# Designing a minibinder for an MpsC domain protein

The target is the Na+-translocating membrane potential-generating system MpsC domain-containing protein from the Terrabacteria group.

Target sequence: MKISIPTRGQRERELSQRIQGLYSNQLGHRPAKVICQLFDDSLAIVMEDSITPAEQLLVEQGQEDLAEQVRSGLDDAIEPNLKKLIEEVLEVKVLDLMGDATLKTGRSGIVVVLSQTPEVRNPDAIPKAKPKPSNGKNGNHSSSD

Starting binder: QDEDEENEALVAFLIKLQKLMGGPDPKEIEKVIEEYEEDYKDDERLRKIISAFVKWFASRQKQ

In silico complex, binder last:
């Protein structure tokens, strides 16, 4: 089987699909949308409709503090498998996962710090926080895009 | 003190149920609900929350 290295977009789409399935299979609630974006040595994950029925029931009962405790416990439960999934797809190590959710809007966000930039077929497509030197086609310009 | 323990039990129960919703076995979910209802039937607040979850679960089974 011939397998080319995936593009940035292919890796991001695979992550989105597999993360959506992970939440469905492990927490019994499938987020309506999962968006993954690589940048530098990082990954941003945004999920919509990610609040589970247990959390929603507590909010409806006026128990928002308890809903946040349930959210925290569910996050702790899924984190090891989320880390493994990200490492499997991106073929790098996860150094940190930092996430939060907004109960009112049903959104979750996770920022993942990676050990290095993942290998992709189109590496220049990964956004960088520090741009290249401006107009730097002269001087030390040795790498090809 | 007793409220803190009841809250911890409720949180643990809801976490357990929510995780079981990812599995395919509705009998396991029903068993856990029945055990919890019996263990905490004298706590009005817990009964109301459990009842709401049971109603939600039953409506989901309609497909």
């Amino acid at each position: 089987m011939k397998i080319s290295i995936p593009t940035r977009g292919q890796r991001e789409r695979e992550l989105s699909q597999r993360i959506q399935g992970l939440y469905s299979n492990q927490l019994g609630h499938r987020p309506a949308k999962v968006i993954c974006q690589l940048f530098d040595d990082s990954l941003a994950i945004v999920m919509e409709d990610s609040i589970t029925p247990a959390e929603q029931l507590l909010v409806e009962q006026g128990q928002e503090d308890l809903a946040e405790q349930v959210r925290s416990g569910l996050d702790d439960a899924i984190e090891p498998n989320l880390k493994k999934l990200i490492e499997e797809v991106l073929e790098v190590k996860v150094l940190d996962l930092m996430g939060d959710a907004t109960l009112k809007t049903g959104r979750s966000g996770i920022v993942v710090v990676l050990s290095q930039t993942p290998e992709v077929r189109n590496p220049d497509a990964i956004p960088k926080a520090k741009p290249k030197p401006s107009n730097g086609k002269n001087g030390n310009h040795s790498s090809s895009d | 003190q007793d409220e803190d323990e009841e809250n911890e039990a409720l949180v643990a129960f809801l976490i357990k149920l929510q995780k079981l919703m990812g599995g395919p076995d509705p009998k396991e979910i029903e068993k856990v609900i029945e055990e919890y209802e019996e263990d905490y039937k004298d706590d009005e607040r817990l009964r109301k929350i459990i009842s709401a979850f049971v109603k939600w679960f039953a409506s989901r089974q309609k497909q």

All structures and binding effects here are computed predictions, with no experimental measurements behind them.

## Candidate 1: L10I + M21R + A52V

Relative to the running best, the starting binder, L10I + M21R + A52V makes the predicted interaction much weaker. All three original residues only graze the target: L10 at L58 and L66, M21 at L27 and G28, and A52 at L57 and Q61. The variant has no reliable pose, so the loss cannot be traced to one swap.

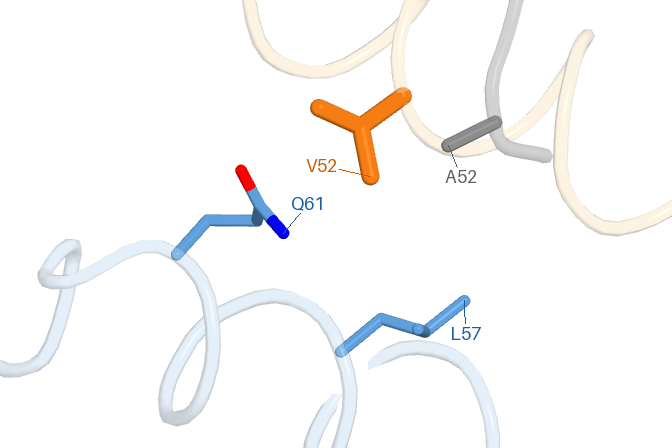
A52V beside target L57 and Q61, with the old side chain gray, the new one orange and target residues blue. These views use one predicted model apiece and draw its polar contacts as dashes; the text follows the consensus of the predictions, so the two can differ.

## Candidate 2: F53T

Predicted binding strength for F53T seems level with the running best. In the binder's third helix, F53 lies against target A54 and L57. The smaller threonine keeps only L57, and binder I49 loses target L58. The contacts do not explain why this costs so little. F53 stays.

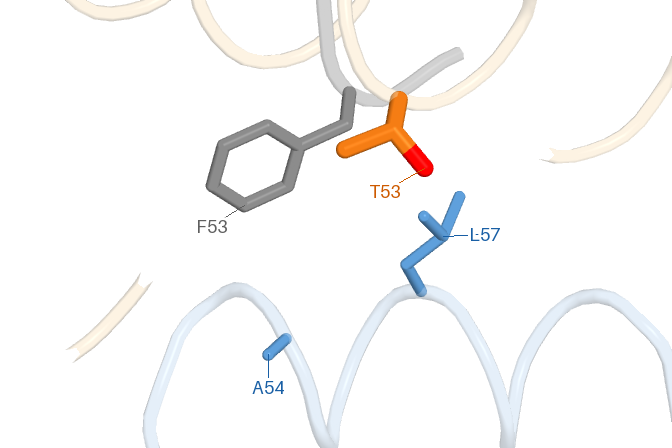
F53T with target A54 and L57.

## Candidate 3: V11W + I15M + F53Y

Taken together, V11W + I15M + F53Y appears to strongly disfavor binding in the prediction. In the binder's first helix, V11 rests on target L66, Q69 and V70, and I15 on V70, G73 and L74. No trustworthy pose emerges. Tryptophan may be too bulky for a valine's place, but the other swaps could equally matter.

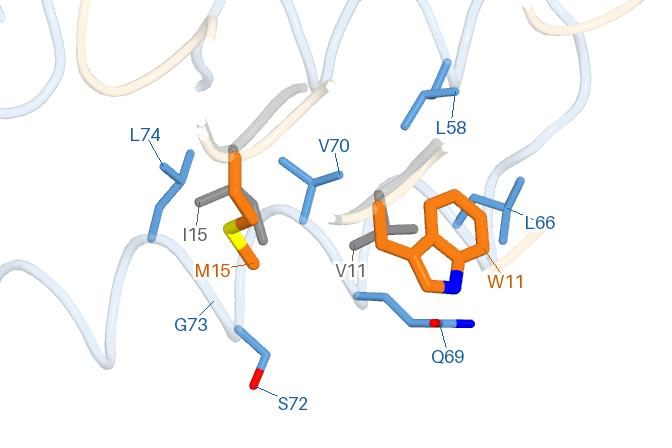
V11W and I15M laid onto the earlier pose, with target residues including L66, V70, G73 and L74.

## Candidate 4: A52V

It would seem that A52V leaves predicted affinity higher, and it becomes the running best. Where alanine only brushed target L57 and Q61, valine packs against both and against L58, plausibly because its extra methyl groups fill a hydrophobic gap. The pose also shifts. Binder V11 trades target Q69 and V70 for G73 and L74, I15 gains L27, and N7 leaves L66.

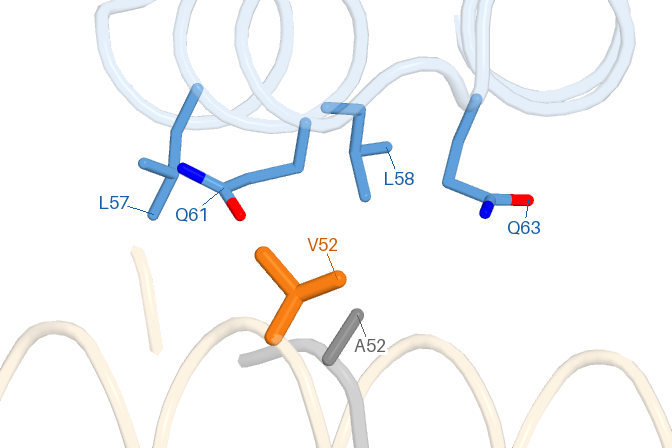
A52V with target L57, L58, Q61 and Q63, the old binder laid onto the new pose.

## Candidate 5: D2N + K48A + W56Y

Relative to the running best, D2N + K48A + W56Y makes the modelled interaction weaker. Binder position 2 has no stable contact either way, 48 keeps target L66, and 56 keeps L57. The changes lie elsewhere. Binder K19 loses its hydrogen bond to the target's N25 backbone, I15 loses L74 and M21 loses A54. Those losses may outweigh the gains, which include a hydrogen bond from binder Q18 to target T52.

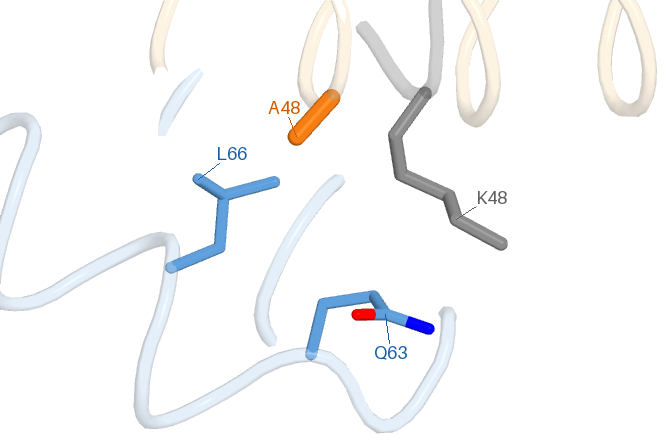
K48A with target Q63 and L66.

## Candidate 6: L14M + K48A + W56Y

Computed binding strength for L14M + K48A + W56Y seems higher than for the running best, and all three swaps are carried forward. Binder M14 keeps leucine's contacts with target A54 and V70 and adds L58. A48 only skims target Q63 and L66, Y56 stays on L57, and Q18 gains G28. The contrast with candidate 5 suggests that methionine's longer, flexible chain helps, though the absence of D2N could also contribute.

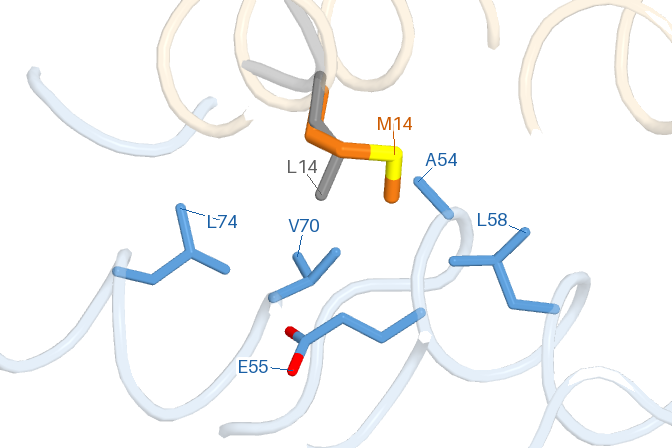
L14M with target A54, E55, L58, V70 and L74.

## Candidate 7: N7M + L17I + F53H

As a set, N7M + L17I + F53H is predicted to strongly disfavor binding. Binder M7 gains target G73, while position 17 remains without a lasting contact. H53 hydrogen-bonds to the target's A54 backbone and packs on L57 and L58, but loses phenylalanine's packing on A54. Burying polar histidine may be costly, although the contacts alone do not explain so large a drop.

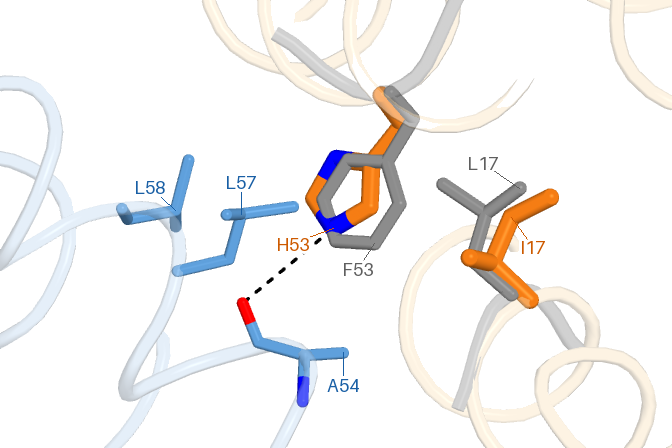
F53H and L17I with target A54, L57 and L58.

## Candidate 8: E34N

It would seem that E34N leaves computed affinity where it was. Neither side chain makes steady contact with the target from this spot in the binder's second helix, which probably explains why losing the charge matters little. The running best is unchanged.

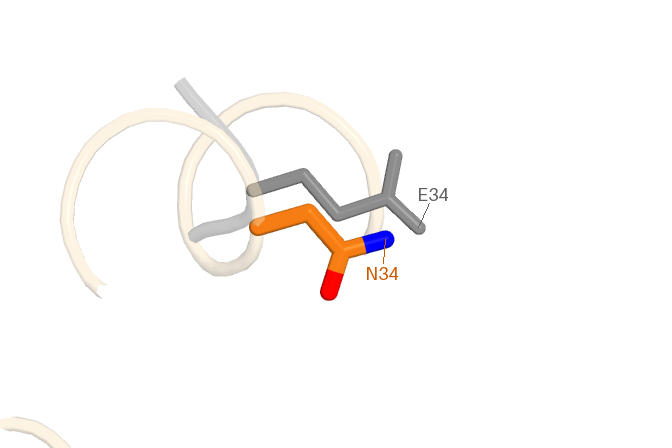
E34N, with no target residue close enough to draw.

## Candidate 9: E6V + G22A + E34N

Relative to the running best, E6V + G22A + E34N makes the predicted interaction stronger, and all three are kept. Only A22 reaches the target, lightly touching G28. Elsewhere, binder L10 gains target V70, M14 gains E55 and Q18 gains H29. E34N was neutral alone, which points toward the other two swaps. Alanine favors helix more than glycine does and may steady the first helix, but its effect is not isolated.

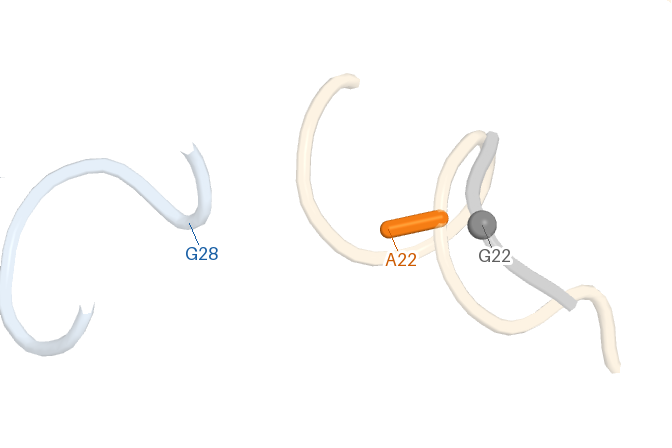
G22A beside target G28.

## Candidate 10: K16A + I49L + F53H

Modelled binding strength for K16A + I49L + F53H seems far lower than for the running best. Binder position 16 has no regular contact before or after, and L49 sits on target L58 where isoleucine sat on L66. Of phenylalanine's partners, target A54, L57 and L58, H53 keeps only A54. Binder Q18 also loses its packing on A54. Poorer coverage of these nonpolar residues is a plausible cause.

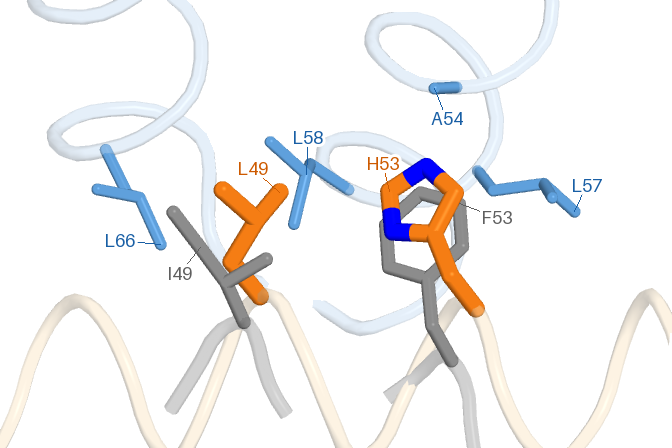
F53H and I49L with target A54, L57, L58 and L66.

## Candidate 11: N7M + F53H + Q61R

Taken together, N7M + F53H + Q61R appears to disfavor binding in the model. Binder M7 grazes target Q69, and R61 finds no steady partner. H53 keeps all of phenylalanine's contacts and hydrogen-bonds to the A54 backbone, but binder L10 loses target V70 and R45 loses its hydrogen bond to Q69. Histidine at 53 has now accompanied three losses, which casts suspicion on it, though it is never the only swap.

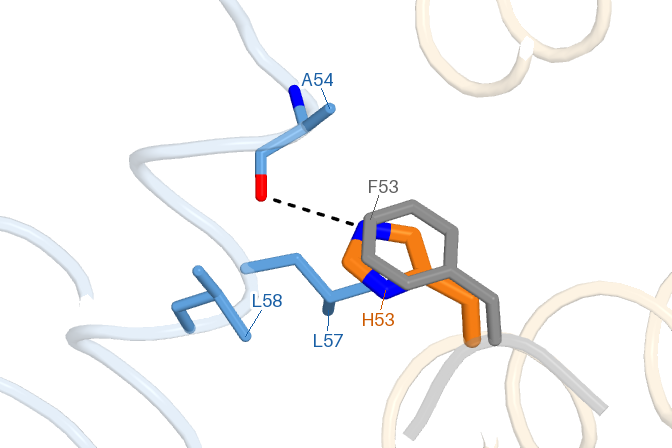
F53H with target A54, L57 and L58.

## Candidate 12: D4E + L10I + D25N

It would seem that D4E + L10I + D25N leaves expected affinity about where it was, so none is adopted. Binder positions 4 and 25, the latter in a loop, have no persistent target contact. I10 touches target V70 more lightly than leucine did, yet remains hydrophobic, which may be enough.

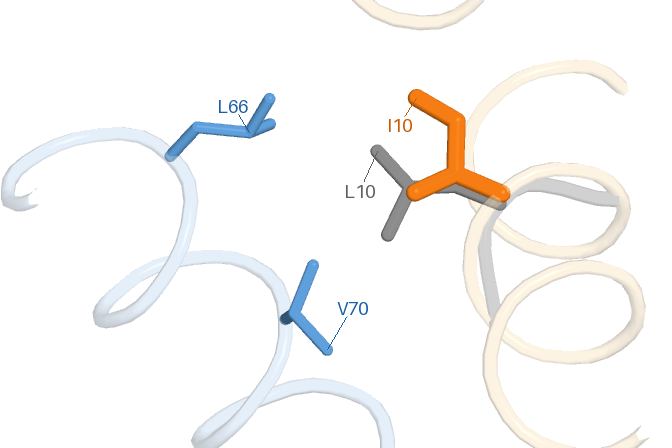
L10I with target L66 and V70.

## Candidate 13: L10Q + A22V + F53L

Relative to the running best, L10Q + A22V + F53L makes the computed interaction much weaker. The swaps put a polar group where the binder met target V70, add bulk beside target G28, and remove the ring covering target A54, L57 and L58. Any could hurt, and without a dependable pose they cannot be separated.

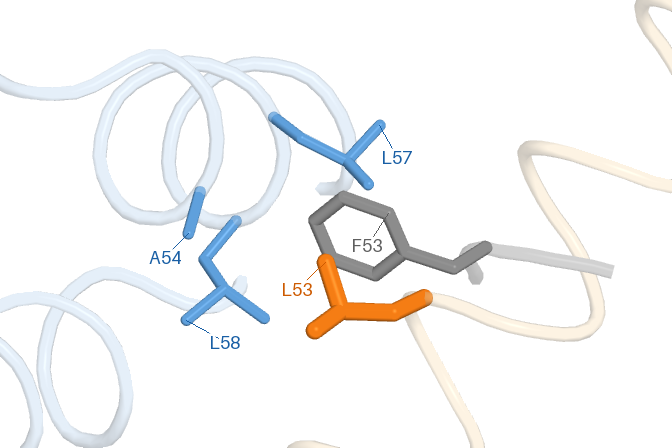
F53L with target A54, L57 and L58.

## Candidate 14: L10N

Predicted binding strength for L10N seems lower than for the running best. Binder L10 packs against target V70, whereas the polar asparagine holds no steady contact. Since isoleucine was tolerated in candidate 12, this position probably needs a nonpolar side chain more than leucine's exact shape.

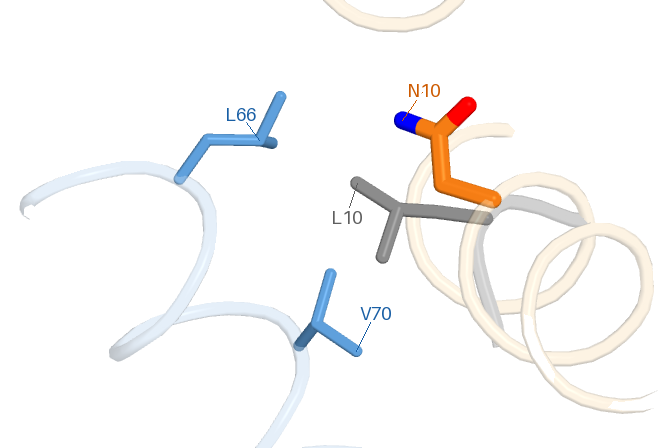
L10N with target L66 and V70.

## Candidate 15: K19I

Taken on its own, K19I is predicted to strongly disfavor binding. Binder K19 hydrogen-bonds to the target's N25 backbone and lies along G28. Isoleucine's side chain cannot make that bond and settles on target L74 instead. The pose shifts, with binder V11 sliding from target G73 and L74 back to Q69 and V70, and M14 losing E55. The lysine seems to hold the first helix in register.

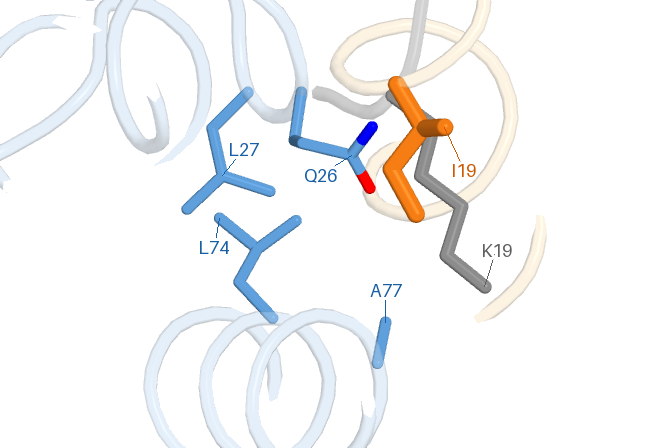
K19I with target Q26, L27, L74 and A77, the old binder laid onto the new pose.

## Candidate 16: Q18I + F53I + K55Y

It would seem that Q18I + F53I + K55Y leaves predicted affinity far lower. Binder Q18 hydrogen-bonds to the backbones of target G28 and A54 while also packing on H29, T52 and P53. F53 covers target A54, L57 and L58, and K55 merely brushes Q61. Losing glutamine's amide is a likely liability, but no credible pose is available and the swap is not tested alone.

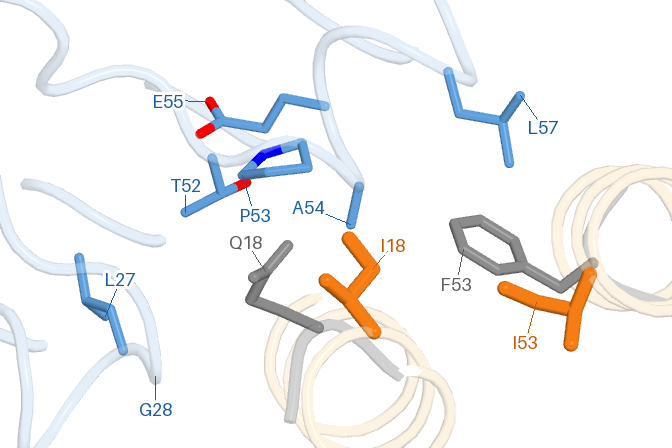
Q18I and F53I laid onto the earlier pose, with target residues including G28, T52, A54 and L57.

## What the predictions favor

The best design overall is candidate 9, predicted to bind far better than the start and with a confidently modelled interface. It carries E6V + L14M + G22A + E34N + K48A + A52V + W56Y.

Final binder: QDEDEVNEALVAFMIKLQKLMAGPDPKEIEKVINEYEEDYKDDERLRAIISVFVKYFASRQKQ

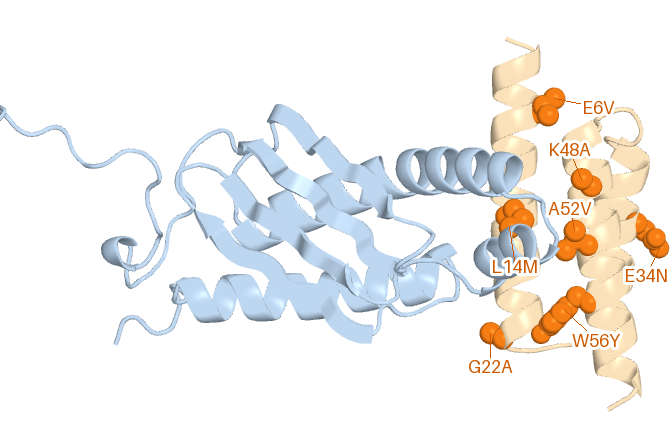
The final complex, with the target pale blue, the binder pale orange and side chains that differ from the start as orange spheres.

The predictions favor nonpolar side chains from two binder helices against the target's hydrophobic helical surface. In the first helix, leucine or isoleucine at 10 meets target V70, V11 and I15 cover L74, M14 reaches A54, L58 and V70, and M21 rests on P53 and A54. In the third, I49 meets target L66, while V52, F53 and Y56 surround L57. Valine over alanine at 52 is the one gain shown by a single swap.

Polar anchors complete the modelled interface: binder K19 to the target's N25 backbone, Q18 to the G28 and A54 backbones, and R45 to Q69.

The predictions argue most directly against asparagine at binder position 10 and isoleucine at 19. Replacing Q18, enlarging V11 or putting histidine at 53 also looks risky, though only from combined swaps. Phenylalanine is the safer choice at 53, even though threonine was tolerated in the starting design.